# Shaping a nanobody against a Nocardia DUF1877 protein

The target is a DUF1877 family protein from Nocardia, possibly a single domain of it. The site combines a helical stretch with neighboring loops and strands, mixing hydrophobic and acidic side chains.

Target sequence: MGTVVSFKRVSDAQLAQIVADPDQYWEVIDDPDSAEPSGYLDKAWSGLSDLLMSSGTGINLIADGELIDGSEDLFYWSSALVQRTAEKLRDTSFATLAAHHENASADDELDYLHEYYDVLMKFFGSAATVGSAAVMSMG

Starting nanobody: QVQLQESGGGLVQAGGSLRLSCAASGSTDPIELGGWYRQAPGKQREFVAISLNRRTDYAGSVKGRFTISRDNAKNTVYLQMNSLEPEDTAVYYCNVLLDDRLYWGQGTQVTVSA

The predicted pose of the binder on its target:
Amino acid sequence: MGTVVSFKRVSDAQLAQIVADPDQYWEVIDDPDSAEPSGYLDKAWSGLSDLLMSSGTGINLIADGELIDGSEDLFYWSSALVQRTAEKLRDTSFATLAAHHENASADDELDYLHEYYDVLMKFFGSAATVGSAAVMSMG
Amino acid sequence: QVQLQESGGGLVQAGGSLRLSCAASGSTDPIELGGWYRQAPGKQREFVAISLNRRTDYAGSVKGRFTISRDNAKNTVYLQMNSLEPEDTAVYYCNVLLDDRLYWGQGTQVTVSA
């Protein structure tokens, strides 16, 4: 149990629907035929945020998105922000991030974070390639 | 049940200081994330400051003037606002991650007069 973070690519039409009624988010993004990489970070978002904030990347997973009006837990990431984030992630290895951890508890925790850093890199890389915006859900 | 109580807002002259507080009750667990956002009339809610674990980050417009801190014994997040400017006038909202859920405060008005 615990808060999870998930990123989903969104088209302009999907975003308009979400902005008009954020309670429909999960129905709007439901696409069982999607072949796009998962943006699901599980509970790793907290540890990844700590590493990214401490490493000088300029990435802040919690602050960089814009809260969607009428929601409490949906954050919009413009296509320009997605592209800039993908570039920063591409230029930053997990080894570089892990060198900045001061309070990491165990090697198993670092392996867990590494797995989801790869998820994050693949999601943003794919979204940037197609010029997509994204929505981050925290819940 | 977790509840947030924001306080410390009000009217202050430019150059002055205010300290906002966001106290969480209803939980024995410490706050994992505390943040402050603000919303000026006719604008979107914008990021101000965040405290996650032992790290902090700030919006560029407030860096060097505002300081976020936490008191885990009181489950309270603070925003010390110094060198206030009229452009800082907004409703300030805290959020906290506590008991694996994200909670938002109701907002407190800060008004900075010239």
């Amino acid at each position: 149990m615990g808060t999870v973070v998930s990123f989903k690519r969104v088209s302009d039409a999907q975003l308009a629907q979400i902005v008009a009624d954020p309670d429909q988010y999960w129905e709007v993004i439901d696409d069982p035929d999607s072949a796009e990489p998962s943006g699901y970070l599980d509970k790793a978002w907290s540890g990844l945020s700590d590493l990214l904030m401490s490493s000088g990347t300029g990435i802040n997973l919690i602050a960089d998105g814009e809260l969607i009006d009428g929601s409490e837990d949906l954050f919009y990431w413009s296509s320009a922000l997605v592209q800039r984030t993908a570039e920063k992630l591409r230029d930053t290895s997990f080894a570089t991030l892990a060198a900045h951890h001061e309070n990491a508890s165990a090697d198993d925790e670092l392996d867990y974070l590494h797995e989801y850093y790869d998820v994050l890199m693949k999601f943003f890389g794919s979204a940037a390639t197609v010029g997509s915006a994204a929505v981050m859900s925290m819940g | 049940q977790v509840q947030l109580q924001e306080s410390g807002g009000g009217l202050v002259q430019a150059g002055g200081s205010l300290r906002l507080s966001c106290a969480a009750s209803g939980s024995t667990d410490p706050i994992e994330l505390g943040g402050w956002y603000r919303q000026a009339p006719g604008k979107q809610r914008e990021f101000v400051a965040i405290s996650l674990n032992r790290r902090t980050d700030y919006a560029g417009s407030v860096k060097g003037r505002f300081t976020i801190s936490r008191d885990n014994a009181k489950n309270t997040v603070y925003l010390q606002m110094n060198s206030l400017e009229p452009e800082d006038t907004a409703v300030y909202y805290c959020n906290v991650l506590l008991d694996d859920r994200l909670y938002w405060g109701q907002g407190t008005q800060v008004t900075v007069s010239a």

Residues are numbered sequentially along each chain, not by an antibody scheme. All structures and binding effects here are computed estimates that experiments would have to confirm.

At the start, the nanobody's L33, I50, L52 and L97 covered a hydrophobic patch around target W45 and I62. Its R55 formed a salt bridge with target D50, while framework residues R45, F47 and W104 rested on target A63, L67 and E72. Every change below is in the nanobody and was made to the parent, the best design up to that point.

Design 1. L102→I lowered predicted affinity sharply. This CDR3 leucine had only grazed target E72 and M138, yet its isomer left the complex without a reliable pose. Branching closer to the backbone may suit the loop poorly.

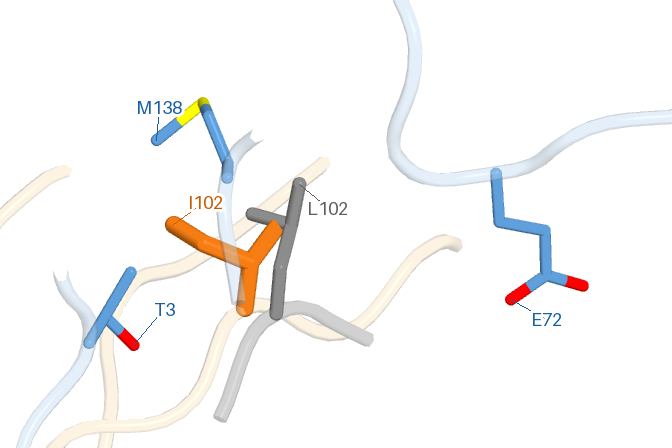
L102→I near target T3, E72 and M138, with the old side chain gray, the new one orange and target residues blue. Throughout, dashed lines are the polar contacts of just the one model drawn; the text goes by what most predictions agree on, which may be fewer bonds.

Design 2. With L102→D, predicted affinity was far lower, and no dependable pose emerged. A carboxylate would probably be unwelcome between the target's acidic E72 and nonpolar M138.

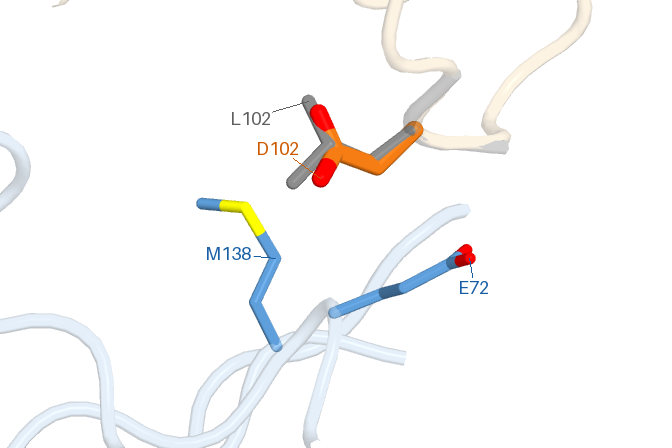
L102→D laid onto the parent's pose, beside target E72 and M138.

Design 3. L102→H also gave much lower predicted affinity and an uncertain placement. With branched, charged and aromatic replacements all faring badly, leucine's particular shape seemed to matter more than its light contacts suggested.

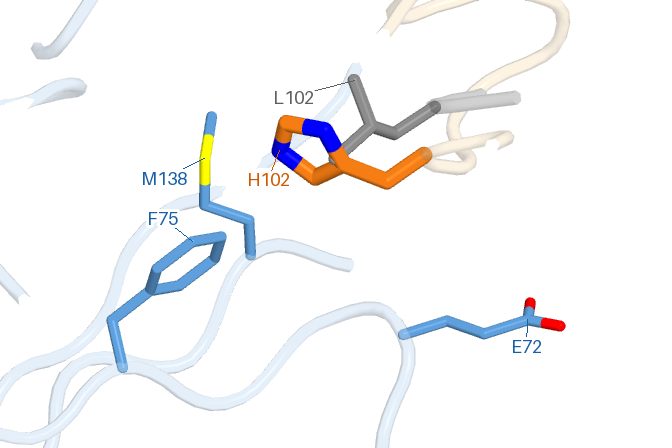
L102→H with target E72, F75 and M138.

Design 4. For N53→V/L97→M, predicted affinity fell steeply. N53 in CDR2 had brushed target S46 and D50, and L97 in CDR3 had lain against target T3 and W45. Valine gives up side-chain hydrogen bonding and methionine is more flexible than leucine, but with no trustworthy pose and two changes, the cause stayed open.

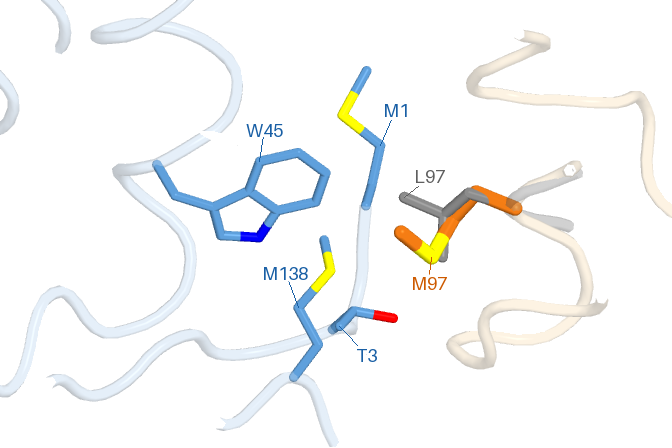
L97→M with target M1, T3, W45 and M138.

Design 5. E32→K left predicted affinity far below the parent's. The CDR1 glutamate had hydrogen-bonded to target S46, and lysine cannot accept such a bond. That is a plausible cause, though the variant could not be placed with confidence.

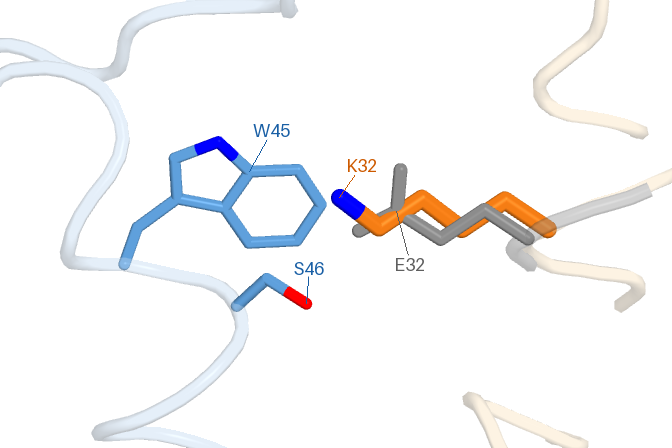
E32→K beside target W45 and S46.

Design 6. Predicted affinity was much lower after R54→W, and the binding geometry became uncertain. This CDR2 arginine had no persistent contact with the target, so contacts do not explain the loss. Its positive charge may have helped at a distance on this acidic surface.

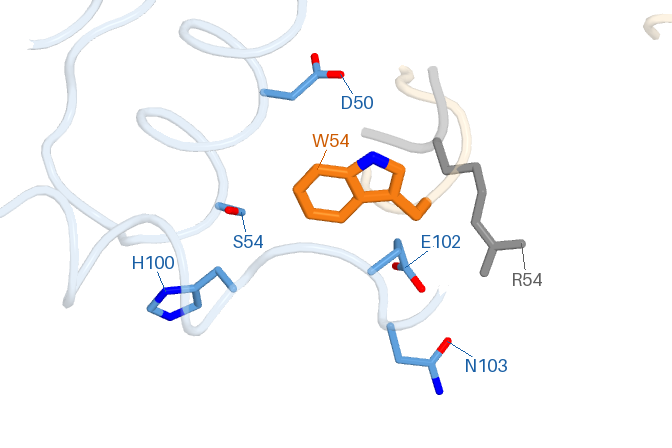
R54→W with the target's D50, S54, H100, E102 and N103.

Design 7. L33→Y/L52→F brought a large drop in predicted affinity. Both leucines had leaned on target W45, with L33 in CDR1 also reaching target I62. No convincing pose remained, perhaps because two added rings crowded the patch.

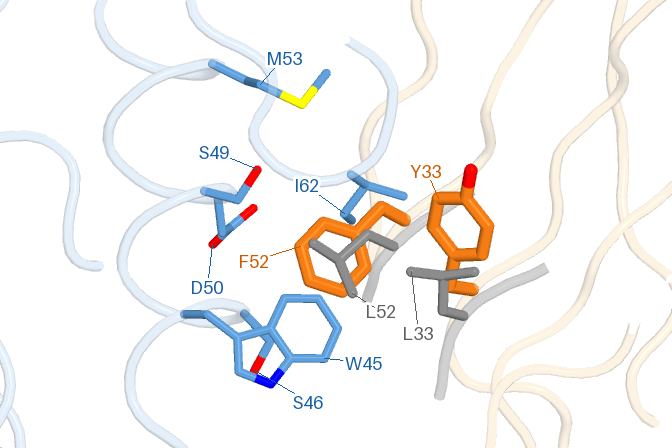
L33→Y/L52→F around target W45, M53 and I62.

Design 8. L52→I raised predicted affinity, and this design became the parent. The CDR2 side chain traded contact with target W45 for I62. Next door, N53 settled against target D50 and hydrogen-bonded to both it and S46, while R55 lost its salt bridge to D50. The new hydrogen bonds may have outweighed that loss.

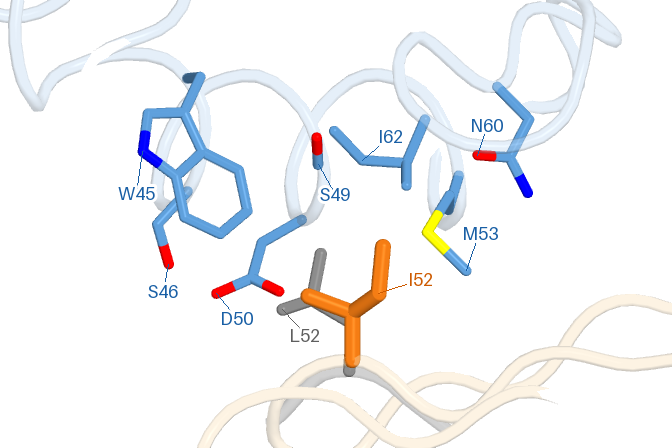
L52→I among target W45, S46, D50 and I62.

Design 9. D57→Y made predicted affinity far lower. The CDR2 aspartate had hydrogen-bonded to target N60, and no reliable pose showed what tyrosine did instead. The larger ring may not have fitted the loop as arranged in this parent.

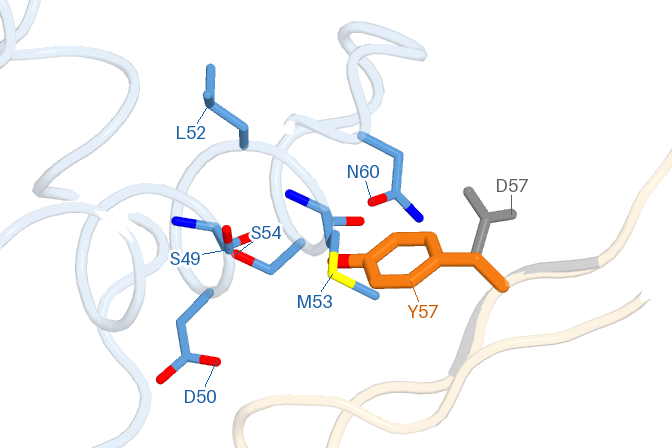
D57→Y laid onto the parent's pose, near target D50, M53, S54 and N60.

Design 10. With I52→L/L97→I, predicted affinity dropped a long way. Position 52 moved from target I62 to S49 and M53, and position 97 exchanged target T3 for M138 while keeping W45. N53 lost its hydrogen bond to target S46. E32 gained one there, and the backbone of D100 and R101 made new bonds to target T3, evidently without compensating. Since the starting design already had L52, I97 is the likelier culprit, though it was not tested alone.

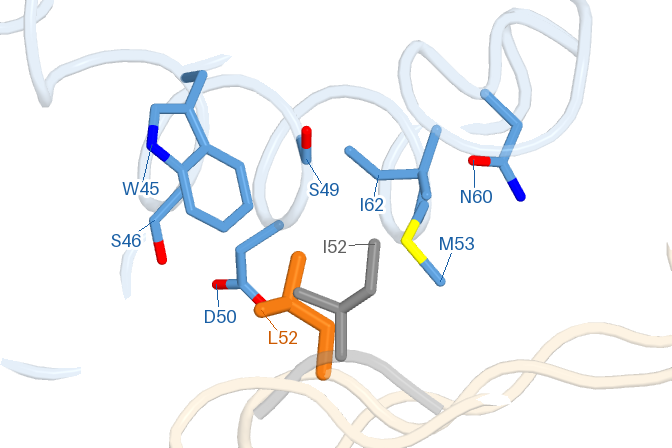
I52→L with target W45, S49, M53 and I62.

Design 11. L33→F/D100→N lowered predicted affinity. F33 kept target W45 and I62 and added M138. In CDR3, N100 retained the backbone bond to target T3 and gained a hydrogen bond to the backbone of G2, but left M1. R55 recovered its salt bridge to target D50, whereas N53 lost its bond to D50 and I52 came away from target I62. Gains at the changed positions may have been paid for in CDR2.

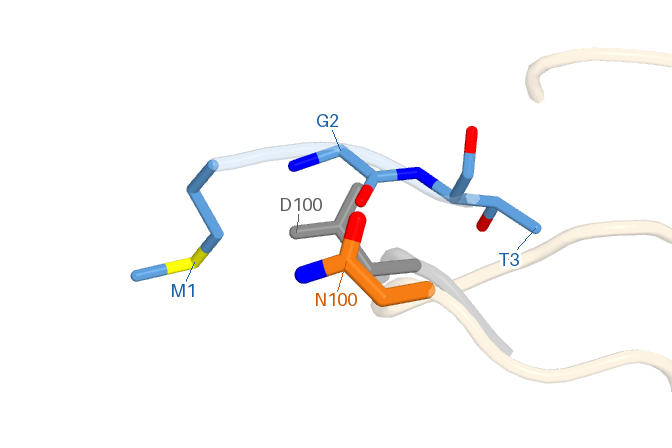
D100→N beside target M1, G2 and T3.

Design 12. Predicted affinity was lower with I50→M. Methionine at this CDR2 position still touched target I62, but I52 no longer did, and L102 gained contact with target M138. The longer side chain may have disturbed its neighbor's packing.

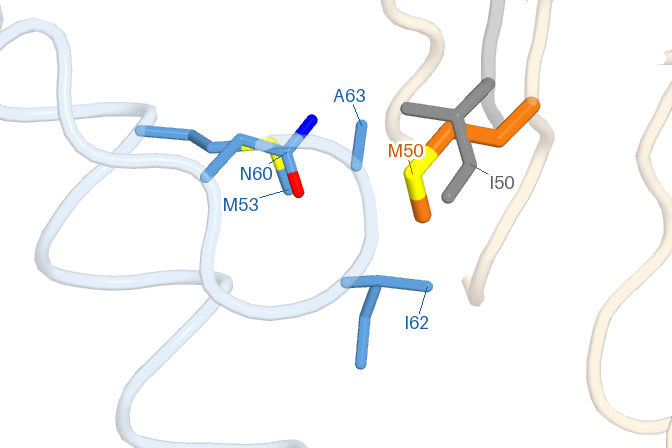
I50→M with target M53, N60, I62 and A63.

Design 13. D100→S/Y103→K gave higher predicted affinity, and both changes were carried forward. D100 had lain against target M1 and G2 with a backbone bond to T3, whereas S100 only skimmed target G2, T3 and G139. Y103 had made no lasting contact, and K103 came just within reach of target E72. These sparse contacts explain little, but removing an acid and adding a base could suit a negatively charged target. Neither change was tested separately.

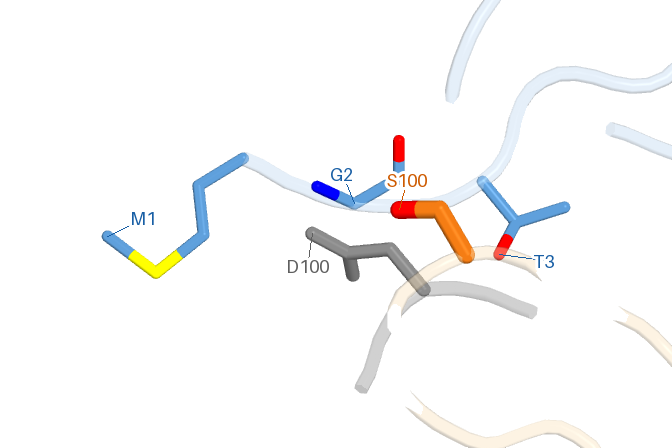
D100→S next to target M1, G2 and T3.

Design 14. I52→L/D57→Y raised predicted affinity, making this the new parent. Position 52 left target M53 and I62 and returned to W45. Where D57 had bonded to target N60, Y57 lay along target D50, M53 and S54 and hydrogen-bonded to D50. R55 gave up target M53, and framework Y37 gained target A63. Each change had appeared in an earlier losing design, so context mattered: L52 may leave room for the tyrosine, although the parent's CDR3 also differed by now.

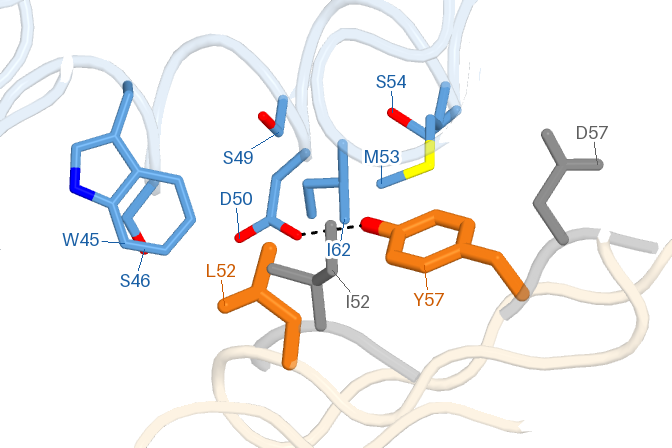
I52→L/D57→Y with target W45, D50, M53, S54 and I62.

Design 15. L52→H/L97→F cut predicted affinity severely and produced no credible pose. Both leucines had pressed on target W45, with L97 also meeting target T3 and M138. Rigid rings may fit these spaces poorly.

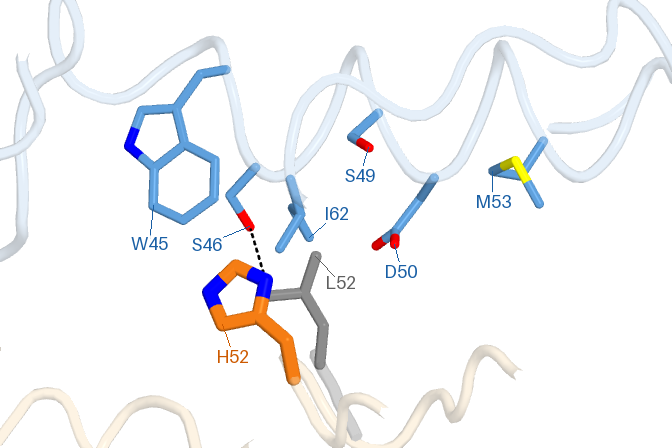
L52→H near target W45, M53 and I62.

Design 16. After L52→Q/L97→Y, predicted affinity was again far lower, with the pose unresolved. Putting a polar amide and a bulky phenol in place of the leucines on target W45 probably spoiled the hydrophobic fit, though their shares cannot be separated.

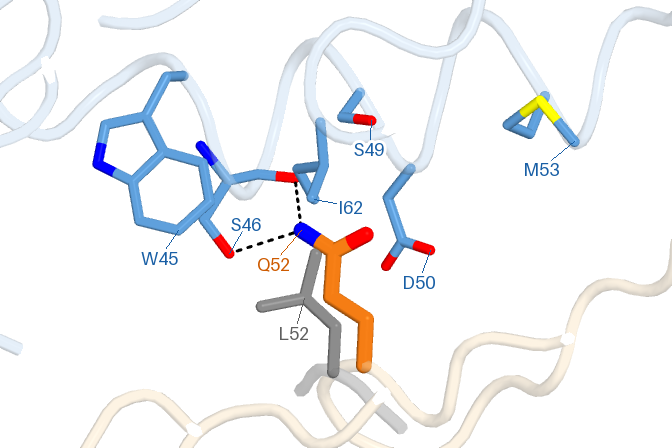
L52→Q near target W45, M53 and I62.

Design 17. I50→M left predicted affinity about the same, so the parent stayed. M50 kept target I62 and added M53, while target S54 lost contact with Y57 and gained a hydrogen bond from R55. The exchanges seemed to cancel, and methionine was better tolerated here than in design 12.

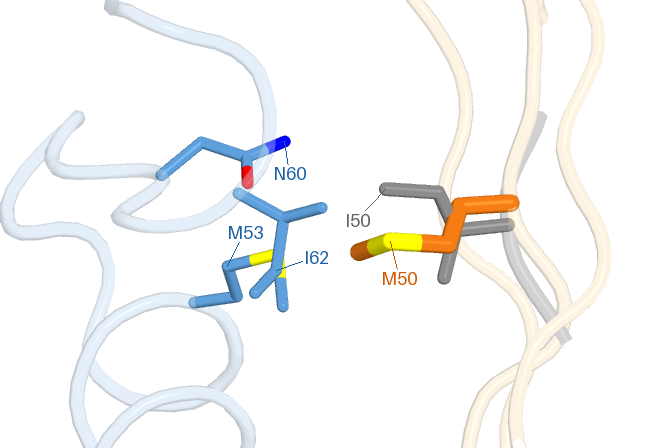
I50→M with target M53, N60 and I62.

Design 14 was the best overall, with a confidently modelled interface and far higher predicted affinity than the start. Because position 52 returned to leucine, its net changes were D57→Y/D100→S/Y103→K.

Final nanobody: QVQLQESGGGLVQAGGSLRLSCAASGSTDPIELGGWYRQAPGKQREFVAISLNRRTYYAGSVKGRFTISRDNAKNTVYLQMNSLEPEDTAVYYCNVLLDSRLKWGQGTQVTVSA

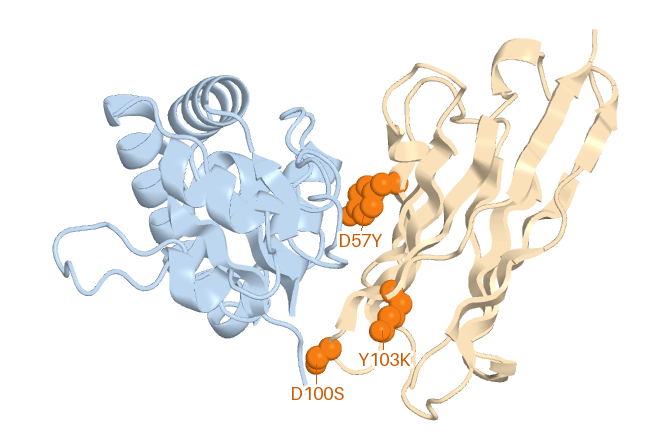
The final complex, with the target pale blue, the nanobody pale orange and side chains that differ from the start as orange spheres.

For this target, the predictions favor medium-sized aliphatic side chains at the center: nanobody L33, L52 and L97 on target W45, L33 and I50 on target I62, and L97 and L102 on target M138. Nanobody Y37 and F47 covered target A63, and W104 lay on target L67, E72 and F75, though none of these three was varied.

Around that core, they favor hydrogen-bonding and basic side chains. Nanobody N53 bonded to target S46 and D50, Y57 to target D50, and E32 to target T3. In the final model, nanobody R55 formed a salt bridge with the target's E102, and K103, which arrived together with the small, neutral S100, formed one with the target's E72.

The predictions argue against replacing nanobody L102, reversing the charge at 32 or putting tryptophan at 54. Rings at 33, 52 or 97 also fared poorly, although always in paired changes, and methionine at 50 brought no gain. Tyrosine at 57 was favored only alongside L52, S100 and K103, so that set is best kept together.